Engineer: What surface of the target does this nanobody cover?

Analyst: It covers a patch of TonB, a protein from Pseudomonadota, where a strand runs through a short loop into a helix. Everything I say about structure and binding comes from computed predictions, not measurements.

Engineer: Here is the target: MQHAFHRALNVAAIAAAMALSQPVFAGNPIKRVDPVYPAEAARAGTTGYVEVEYSVGPDGKVTDVSVVDAKPGRVFVAAAVKAVKQWEFAPGESHGKVKLEFKL

And the starting nanobody: QVQLQESGGGLVQAGGSLRLSCAASGSISGFDLIDWDRQAPGKQRELVATIFRRGITNYADSVKGRFTISRDNAKNTVYLQMNSLKPEDTAVYYCNAGRVGEDFRGYSYWGQGTQVTVSS

This is the structural model for those sequences.
């Protein structure tokens, strides 16, 4: 016979709210702009993706866009960044990440 | 504007290795990506390898498993380690630093290139 003792840790959790800088993730954009497929890539039948991170300012506008990954290299990067820079969100500072697919 | 200088090219036997360097005159942290491209005489420039700001890498199928791109932010330098070299790898190799400007255009800054010759 094995005795199981349960011990509750009596931690008086002082809810010092963890107001440390956790990122607020953006929801869906309220205004979306699709990327323009680069003409040379369309003619060559090139497909791929771009993954970006972005910051949203207090007015809901995109303030910064960073490329995280892309394939092939630089082919779609400018189109993706141009599109995401034109997105708009609900007011309030936030951050987001998106993978934009380029399919023919 | 940042200036780029490639080095480390030369003549090597098939199956050999070379390490290329791309030294920048300033910080490389402001670029979205850094590429190695190559161009053989009479051929179109070919993308070989890419490293992104956060360290993810991509390779052309023709070099995957043989070439490795890396960076040293403290030295403002990007490297291309080339192993198991083939005569088909003979080309001028260029580094390219790219960013997207506030006008939403892609800007590229190219080095002058370094010759790699692989003999059989």
């Amino acid at each position: 016979m094995q005795h199981a003792f349960h011990r509750a840790l009596n931690v008086a959790a002082i809810a010092a709210a963890m107001a440390l800088s956790q990122p607020v993730f953006a929801g869906n954009p309220i205004k979306r702009v699709d990327p323009v497929y680069p003409a040379e890539a369309a003619r060559a039948g090139t497909t791929g993706y771009v993954e970006v991170e972005y910051s949203v300012g207090p007015d809901g506008k995109v303030t910064d866009v960073s490329v995280v990954d892309a394939k092939p290299g630089r082919v779609f990067v400018a189109a993706a960044v141009k599109a995401v820079k034109q997105w708009e969100f609900a007011p309030g500072e936030s951050h987001g990440k998106v993978k934009l697919e380029f399919k023919l | 504007q940042v200036q780029l200088q490639e080095s480390g090219g030369g003549l090597v036997q098939a199956g050999g290795s070379l390490r290329l360097s791309c030294a920048a005159s300033g910080s490389i942290s402001g670029f979205d990506l850094i590429d190695w491209d190559r161009q053989a005489p009479g051929k179109q420039r070919e993308l070989v390898a890419t490293i992104f700001r956060r360290g993810i890498t991509n390779y052309a199928d023709s070099v995957k498993g043989r070439f490795t791109i890396s960076r040293d932010n403290a030295k403002n330098t990007v490297y291309l380690q080339m192993n198991s070299l083939k005569p088909e790898d003979t080309a001028v190799y260029y580094c390219n630093a790219g960013r997207v400007g506030e006008d939403f255009r892609g800007y590229s800054y190219w080095g002058q290139g370094t010759q790699v010759t692989v003999s059989s």

How do they meet?

Analyst: Numbering runs sequentially along each chain, with no antibody scheme. The binder's CDR2 lies along the target strand around Val67 to Ala70, while CDR3 meets the helix from Val77 to Lys85. Between them, the target's Arg74 forms salt bridges with the binder's Asp35 and Asp37.

Engineer: The first step puts aspartate in place of Phe104, in the binder's CDR3. What happens?

Analyst: It is predicted to be harmless, with no gain, so the starting design stays. The ring rests against the target's Lys82 and Lys85, whereas the aspartate finds no lasting partner. That aromatic contact appears dispensable.

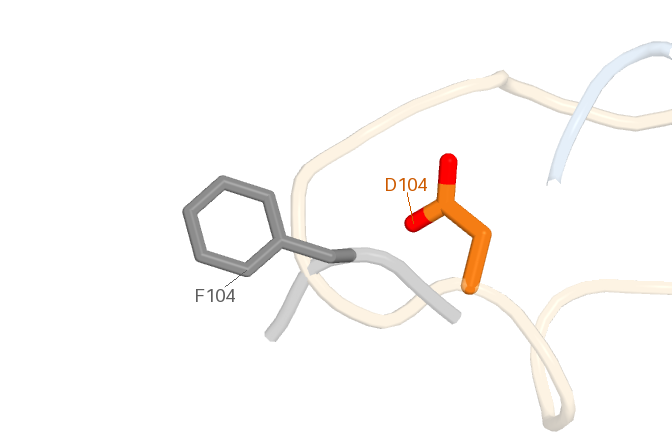
Aspartate in place of Phe104, with the old binder laid onto the new pose and no target residue near enough to draw; close-ups show old side chains in gray, new ones in orange and target residues in blue. These views use one predicted model apiece and draw its polar contacts as dashes; a bond that most other predictions lack is treated as absent in the text.

Engineer: What about histidine in place of Asn58, in CDR2?

Analyst: Computed binding is about level, and the mutation is not adopted. Asparagine hydrogen-bonds to the target's Asp69 and the backbone of Ala70. Histidine keeps the Asp69 bond, leans against that residue and trades Ala70 for Tyr49, apparently an even exchange.

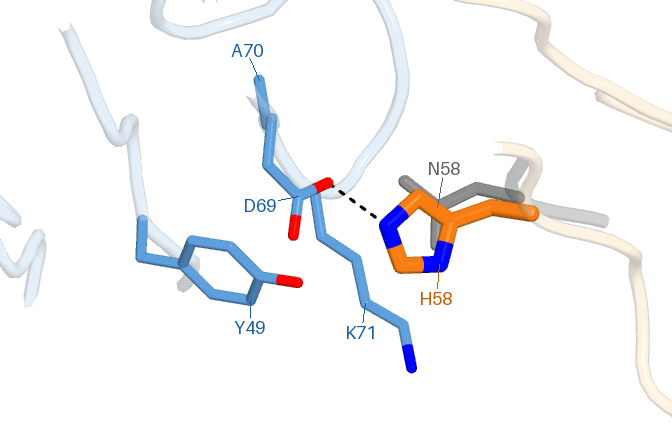
Histidine in place of Asn58, beside the target's Tyr49, Asp69, Ala70 and Lys71.

Engineer: And leucine in place of Asn58?

Analyst: Computed binding goes down sharply. The complex no longer settles into a reliable arrangement, so I cannot describe new contacts. Leucine's side chain cannot hydrogen-bond, which suggests that the target's Asp69 needs the polar partner that asparagine and histidine both supply.

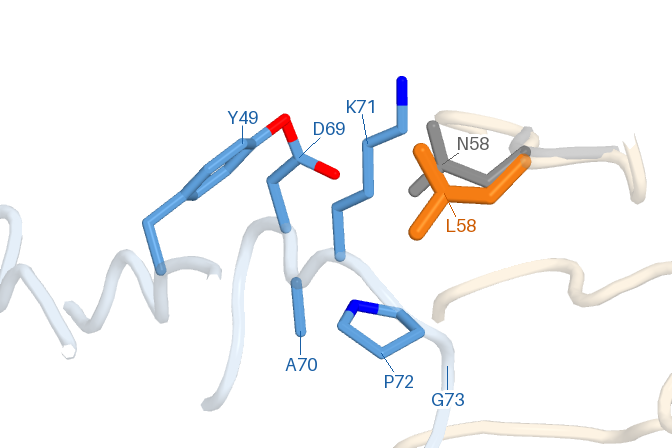
Leucine in place of Asn58, laid onto the earlier design's pose near the target's Tyr49 and Asp69 through Gly73.

Engineer: Next come leucine in place of Asp35, in CDR1, and serine in place of Asn96, in CDR3.

Analyst: The pair is predicted to be very harmful, and the binder's placement becomes uncertain. Asp35 has a salt bridge to the target's Arg74, which Asn96 only grazes. Removing that negative charge is a plausible cause, but this step cannot separate the two mutations.

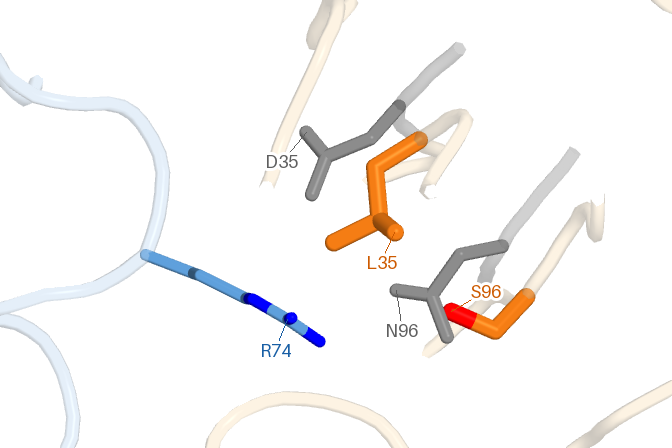
Leucine in place of Asp35 and serine in place of Asn96, with the target's Arg74.

Engineer: How does alanine in place of Leu33, in CDR1, fare?

Analyst: Computed binding goes down steeply, with no trustworthy model of the complex. Leucine lies against the target's Gly73 and Arg74, where the loop enters the helix. Alanine is probably too short to fill that space.

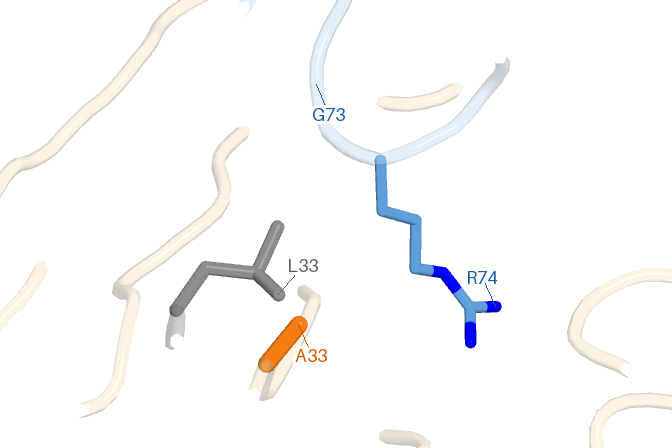
Alanine in place of Leu33, near the target's Gly73 and Arg74.

Engineer: Suppose we combine histidine in place of Asn58 with aspartate in place of Phe104.

Analyst: Together they are predicted to be helpful, and this becomes the best design so far. Histidine retains the hydrogen bond to the target's Asp69, though not the one to Ala70. The aspartate gives up the ring's contacts with Lys82 and Lys85 and again has no stable partner. Neither mutation helps alone, and the contacts do not explain the joint gain.

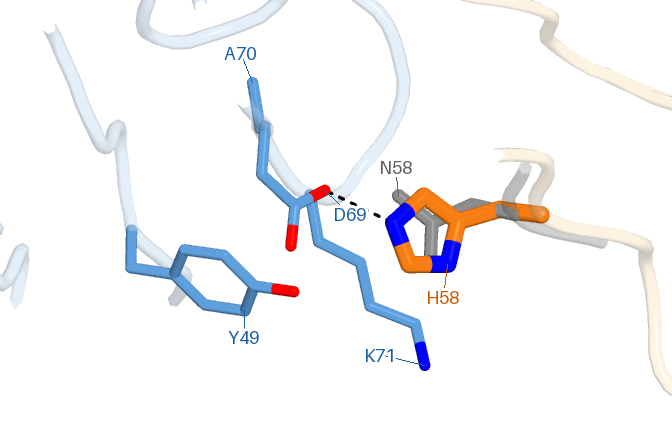
Histidine in place of Asn58, shown with the target's Tyr49, Asp69, Ala70 and Lys71.

Engineer: On that design, what does phenylalanine in place of Gly98, in CDR3, do?

Analyst: Computed binding goes up greatly, making this the best design so far. Glycine makes no persistent contact, while the ring settles against the target's Arg74 and Val77. It likely fills a vacant spot, offering a flat face to arginine and a nonpolar one to valine. The binder's Asn96 loses a hydrogen bond to Arg74, but its Arg54 gains one to Ser66, His58 reaches Lys71, and Val100 meets Ala78.

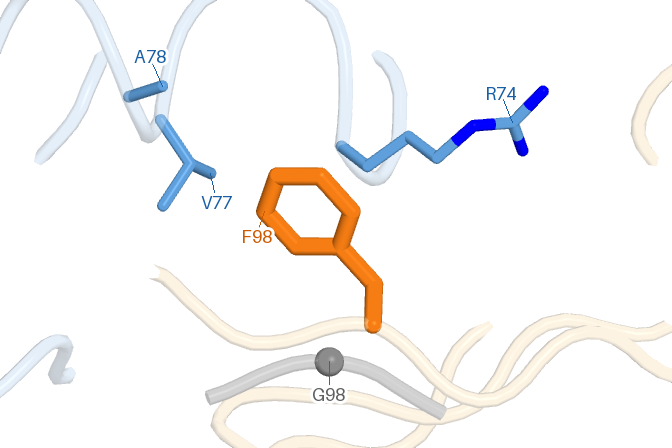
Phenylalanine in place of Gly98, with the target's Arg74, Val77 and Ala78.

Engineer: Then isoleucine in place of Phe98?

Analyst: That is predicted to be very harmful, so phenylalanine stays. Isoleucine touches the target's Arg74 but misses Val77. Although the binder's Leu33 picks up Val77, its Leu47 leaves Pro72 and Asn96 leaves Arg74. Being hydrophobic seems insufficient here, and the ring's reach and flatness probably matter.

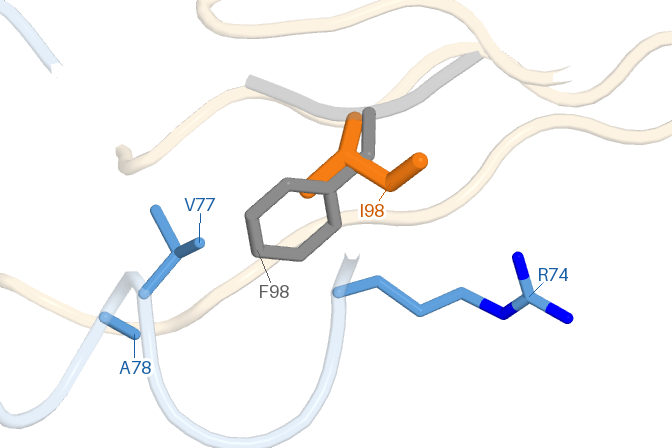
Isoleucine in place of Phe98, with the target's Arg74, Val77 and Ala78.

Engineer: Back in CDR2, what about tyrosine in place of Phe52?

Analyst: Computed binding goes down a long way. Phenylalanine spans the target strand from Val67 to Ala70. Tyrosine hydrogen-bonds to the backbone at Ala70 and Gly73 and still touches Asp69 and Ala70, but loses Val67 and Val68. The hydroxyl may force the ring into a poorer position that the new bonds do not make up for.

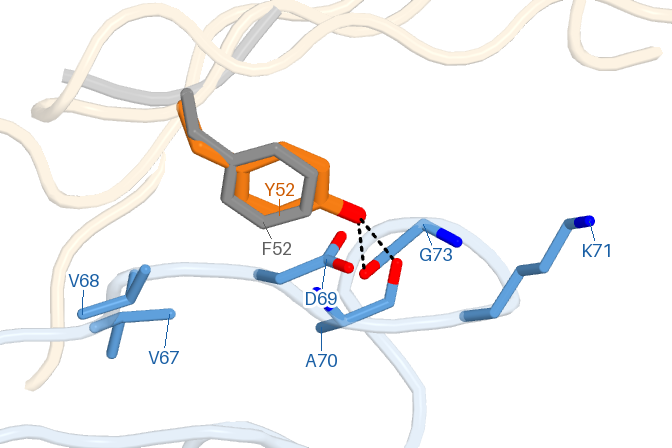
Tyrosine in place of Phe52, beside the target's Val67 through Lys71 and Gly73.

Engineer: Take phenylalanine in place of Leu33, together with glutamine in place of Asp104.

Analyst: This combination is predicted to be very harmful. The ring meets the target's Gly73 and Arg74, just as leucine does. In the best design so far, Asp104 has come to form a salt bridge with the target's Lys85, and neutral glutamine keeps only the contact with Lys82. The binder's Leu47 and His58 also lose Pro72 and Lys71, while Asn96 swaps its packing against Arg74 for a hydrogen bond. Either mutation could be responsible.

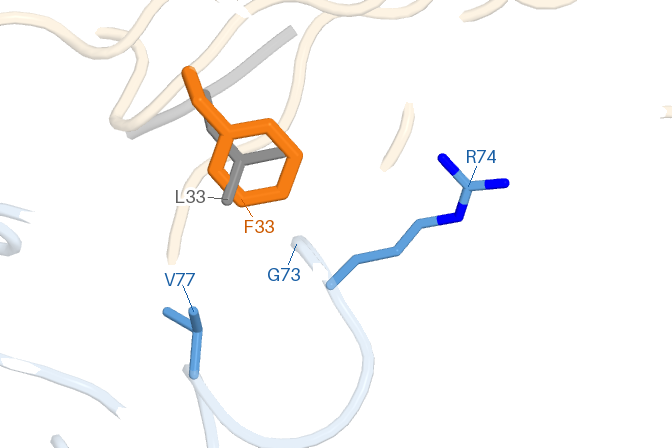
Phenylalanine in place of Leu33, near the target's Gly73, Arg74 and Val77.

Engineer: And phenylalanine in place of Leu33 with proline in place of Ile56, in CDR2?

Analyst: Again computed binding goes down sharply. The ring now reaches the target's Val77 too, but proline hardly brushes Val68 and Asp69, where isoleucine sits snugly. Once more the binder's Leu47 leaves Pro72 and Asn96 hydrogen-bonds to Arg74. The shared pattern hints that a ring at position 33 shifts the binder, though it is never tested alone.

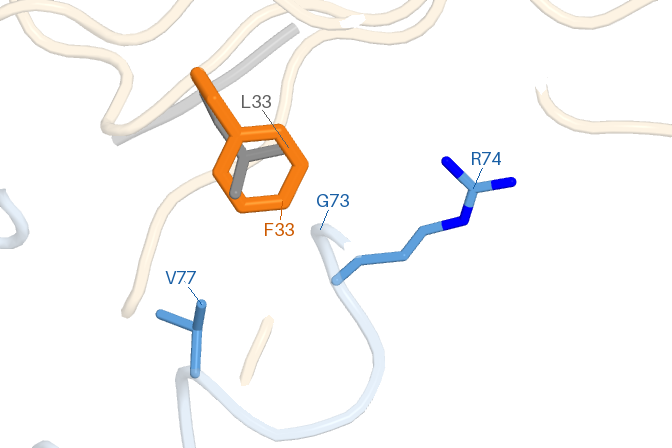
Phenylalanine in place of Leu33, from the variant with proline at 56, near the target's Gly73, Arg74 and Val77.

Engineer: What follows from aspartate in place of Asn96?

Analyst: It is predicted to be harmful. Asparagine simply rests against the target's Arg74, whereas aspartate forms a salt bridge and a backbone hydrogen bond with it. The binder's Ser108 bonds to that arginine too, but Trp110 loses touch with it and Leu47 parts from Pro72. With Asp35 and Asp37 already serving Arg74, another acid may disturb the packing more than it adds attraction.

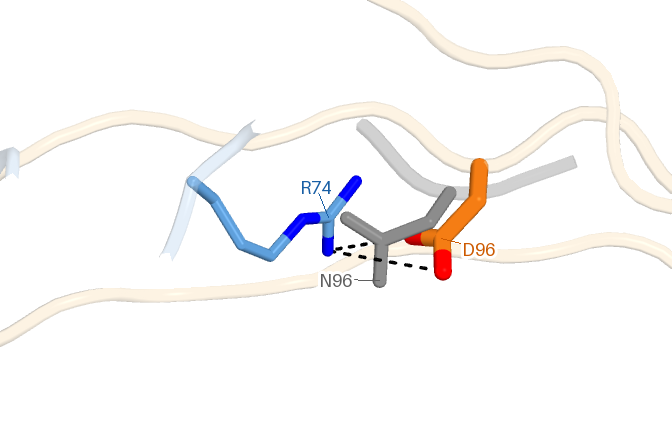
Aspartate in place of Asn96, with the target's Arg74.

Engineer: How about tryptophan in place of Ile56?

Analyst: Computed binding goes down. Isoleucine contacts the target's Val68 and Asp69, but tryptophan keeps only Val68, and the binder's nearby His58 loses Lys71. The larger side chain probably sits less well along this strand.

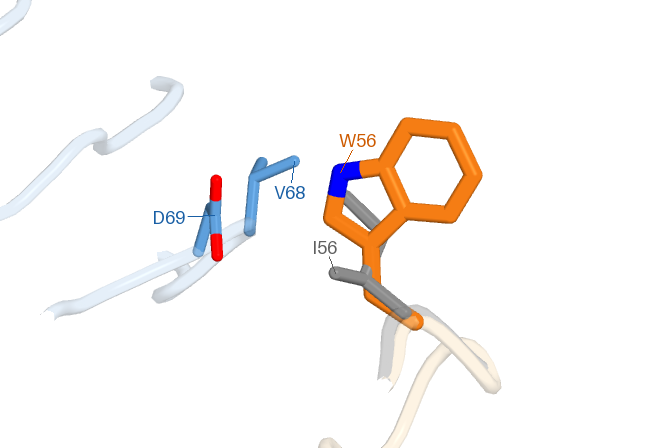
Tryptophan in place of Ile56, beside the target's Val68 and Asp69.

Engineer: Also in CDR2, what does tyrosine in place of Arg54 do?

Analyst: The swap is predicted to be harmless but no improvement, so arginine stays. The salt bridge to the target's Glu53 disappears, while tyrosine preserves a hydrogen bond to Ser66 and lies against that residue. The added packing may offset the lost charge pair.

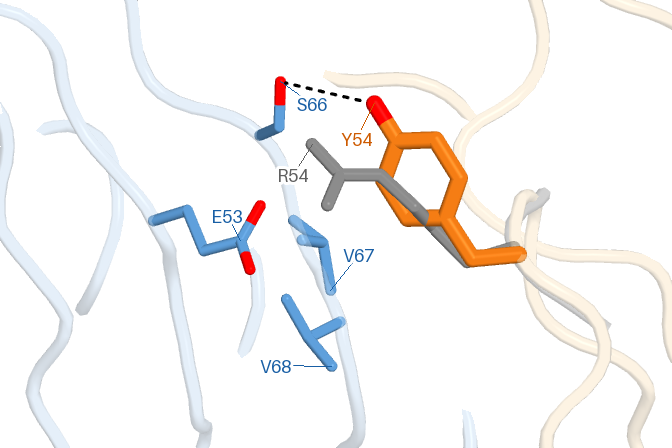
Tyrosine in place of Arg54, with the target's Glu53, Ser66, Val67 and Val68.

Engineer: Now take asparagine in place of both Asp35 and Arg54.

Analyst: Computed binding goes down with this pair. Asn35 only skims the target's Gly73 and Arg74, without the salt bridge. Asn54 gives up Glu53 and Ser66 for a hydrogen bond to the Val68 backbone. The binder's Asn96 gains a bond to Arg74, but Ile56 loses Val68, and Lys64 comes near the like-charged Lys71 of the target. Since tyrosine shows that the Glu53 bridge can be replaced, I suspect position 35, though neither mutation is isolated.

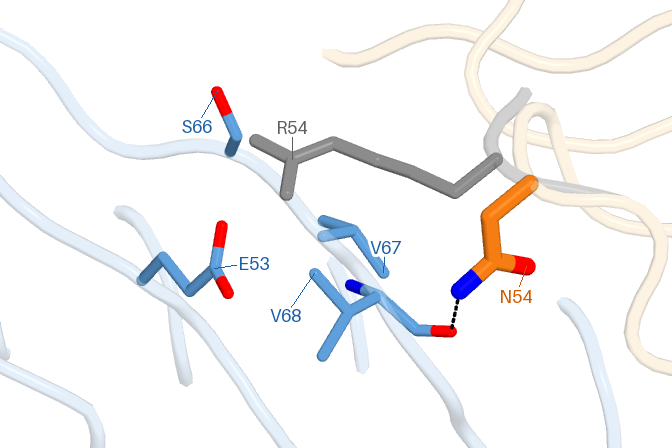
Asparagine in place of Arg54, with the target's Glu53, Ser66, Val67 and Val68.

Engineer: What about leucine in place of Phe52?

Analyst: It is predicted to be helpful, giving a new best design so far. Of the target stretch from Val67 to Ala70, leucine touches only Asp69, and the binder's Ile56 loses Val68. In return, its Arg54 reaches Val68, Thr50 meets Gly73, and Asp35 hydrogen-bonds to the Arg74 backbone. A smaller side chain may let its neighbors settle closer, which also fits the poor result with bulkier tyrosine.

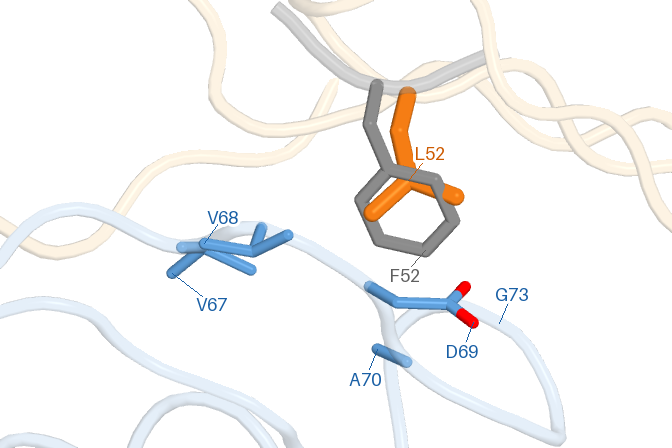
Leucine in place of Phe52, beside the target's Val67 through Ala70 and Gly73.

Engineer: And serine in place of Asp32, in CDR1?

Analyst: Computed binding holds steady, and the mutation is not kept. Aspartate makes only glancing contact with the target's Val67, and serine sits more fully against it. Little seems to depend on this charge.

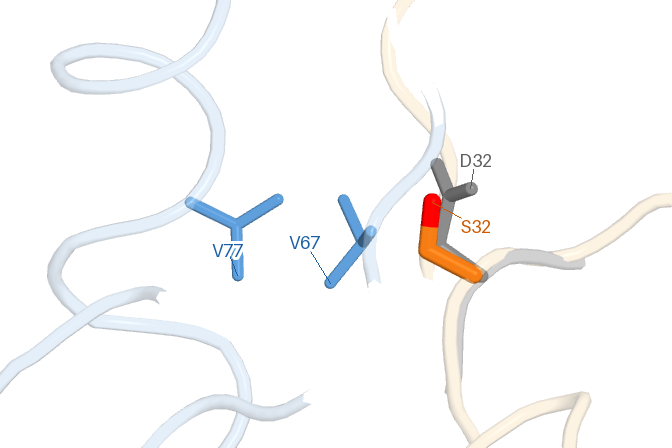
Serine in place of Asp32, near the target's Val67 and Val77.

Engineer: Which design is best overall?

Analyst: The one carrying Leu52, His58, Phe98 and Asp104. Its computed binding is far above that of the starting design, and its interface is modelled with confidence.

Its sequence is: QVQLQESGGGLVQAGGSLRLSCAASGSISGFDLIDWDRQAPGKQRELVATILRRGITHYADSVKGRFTISRDNAKNTVYLQMNSLKPEDTAVYYCNAFRVGEDDRGYSYWGQGTQVTVSS

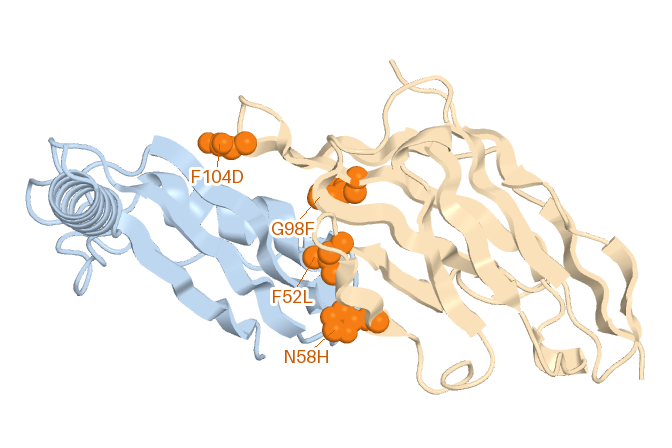
The final complex, with the target in pale blue, the binder in pale orange and the side chains that differ from the start as orange spheres.

Engineer: So what does this target want from a binder?

Analyst: The predictions favor building around the target's Arg74, with the binder's Asp35 and Asp37 supplying negative charge and Leu33, Asn96 and Trp110 surrounding it. An aromatic ring at binder position 98, bridging Arg74 and Val77, brings the largest gain. Further along the helix, Val100 covers a nonpolar patch and Asp104 pairs with the target's Lys85, although that acid helps only as part of a combination.

Along the strand, they favor moderately sized aliphatic side chains at binder positions 52 and 56, and a hydrogen-bonding one at 58 for the target's Asp69. Position 54 accepts arginine or tyrosine, and 32 accepts aspartate or serine.

They argue against alanine at 33, leucine at 58, isoleucine at 98, tyrosine at 52, tryptophan at 56 and an extra acid at 96. Enlarging Leu33 or neutralizing Asp35 also looks risky, on evidence from paired mutations only. A new hydrogen bond or salt bridge is not favored when it comes at the cost of the surrounding fit.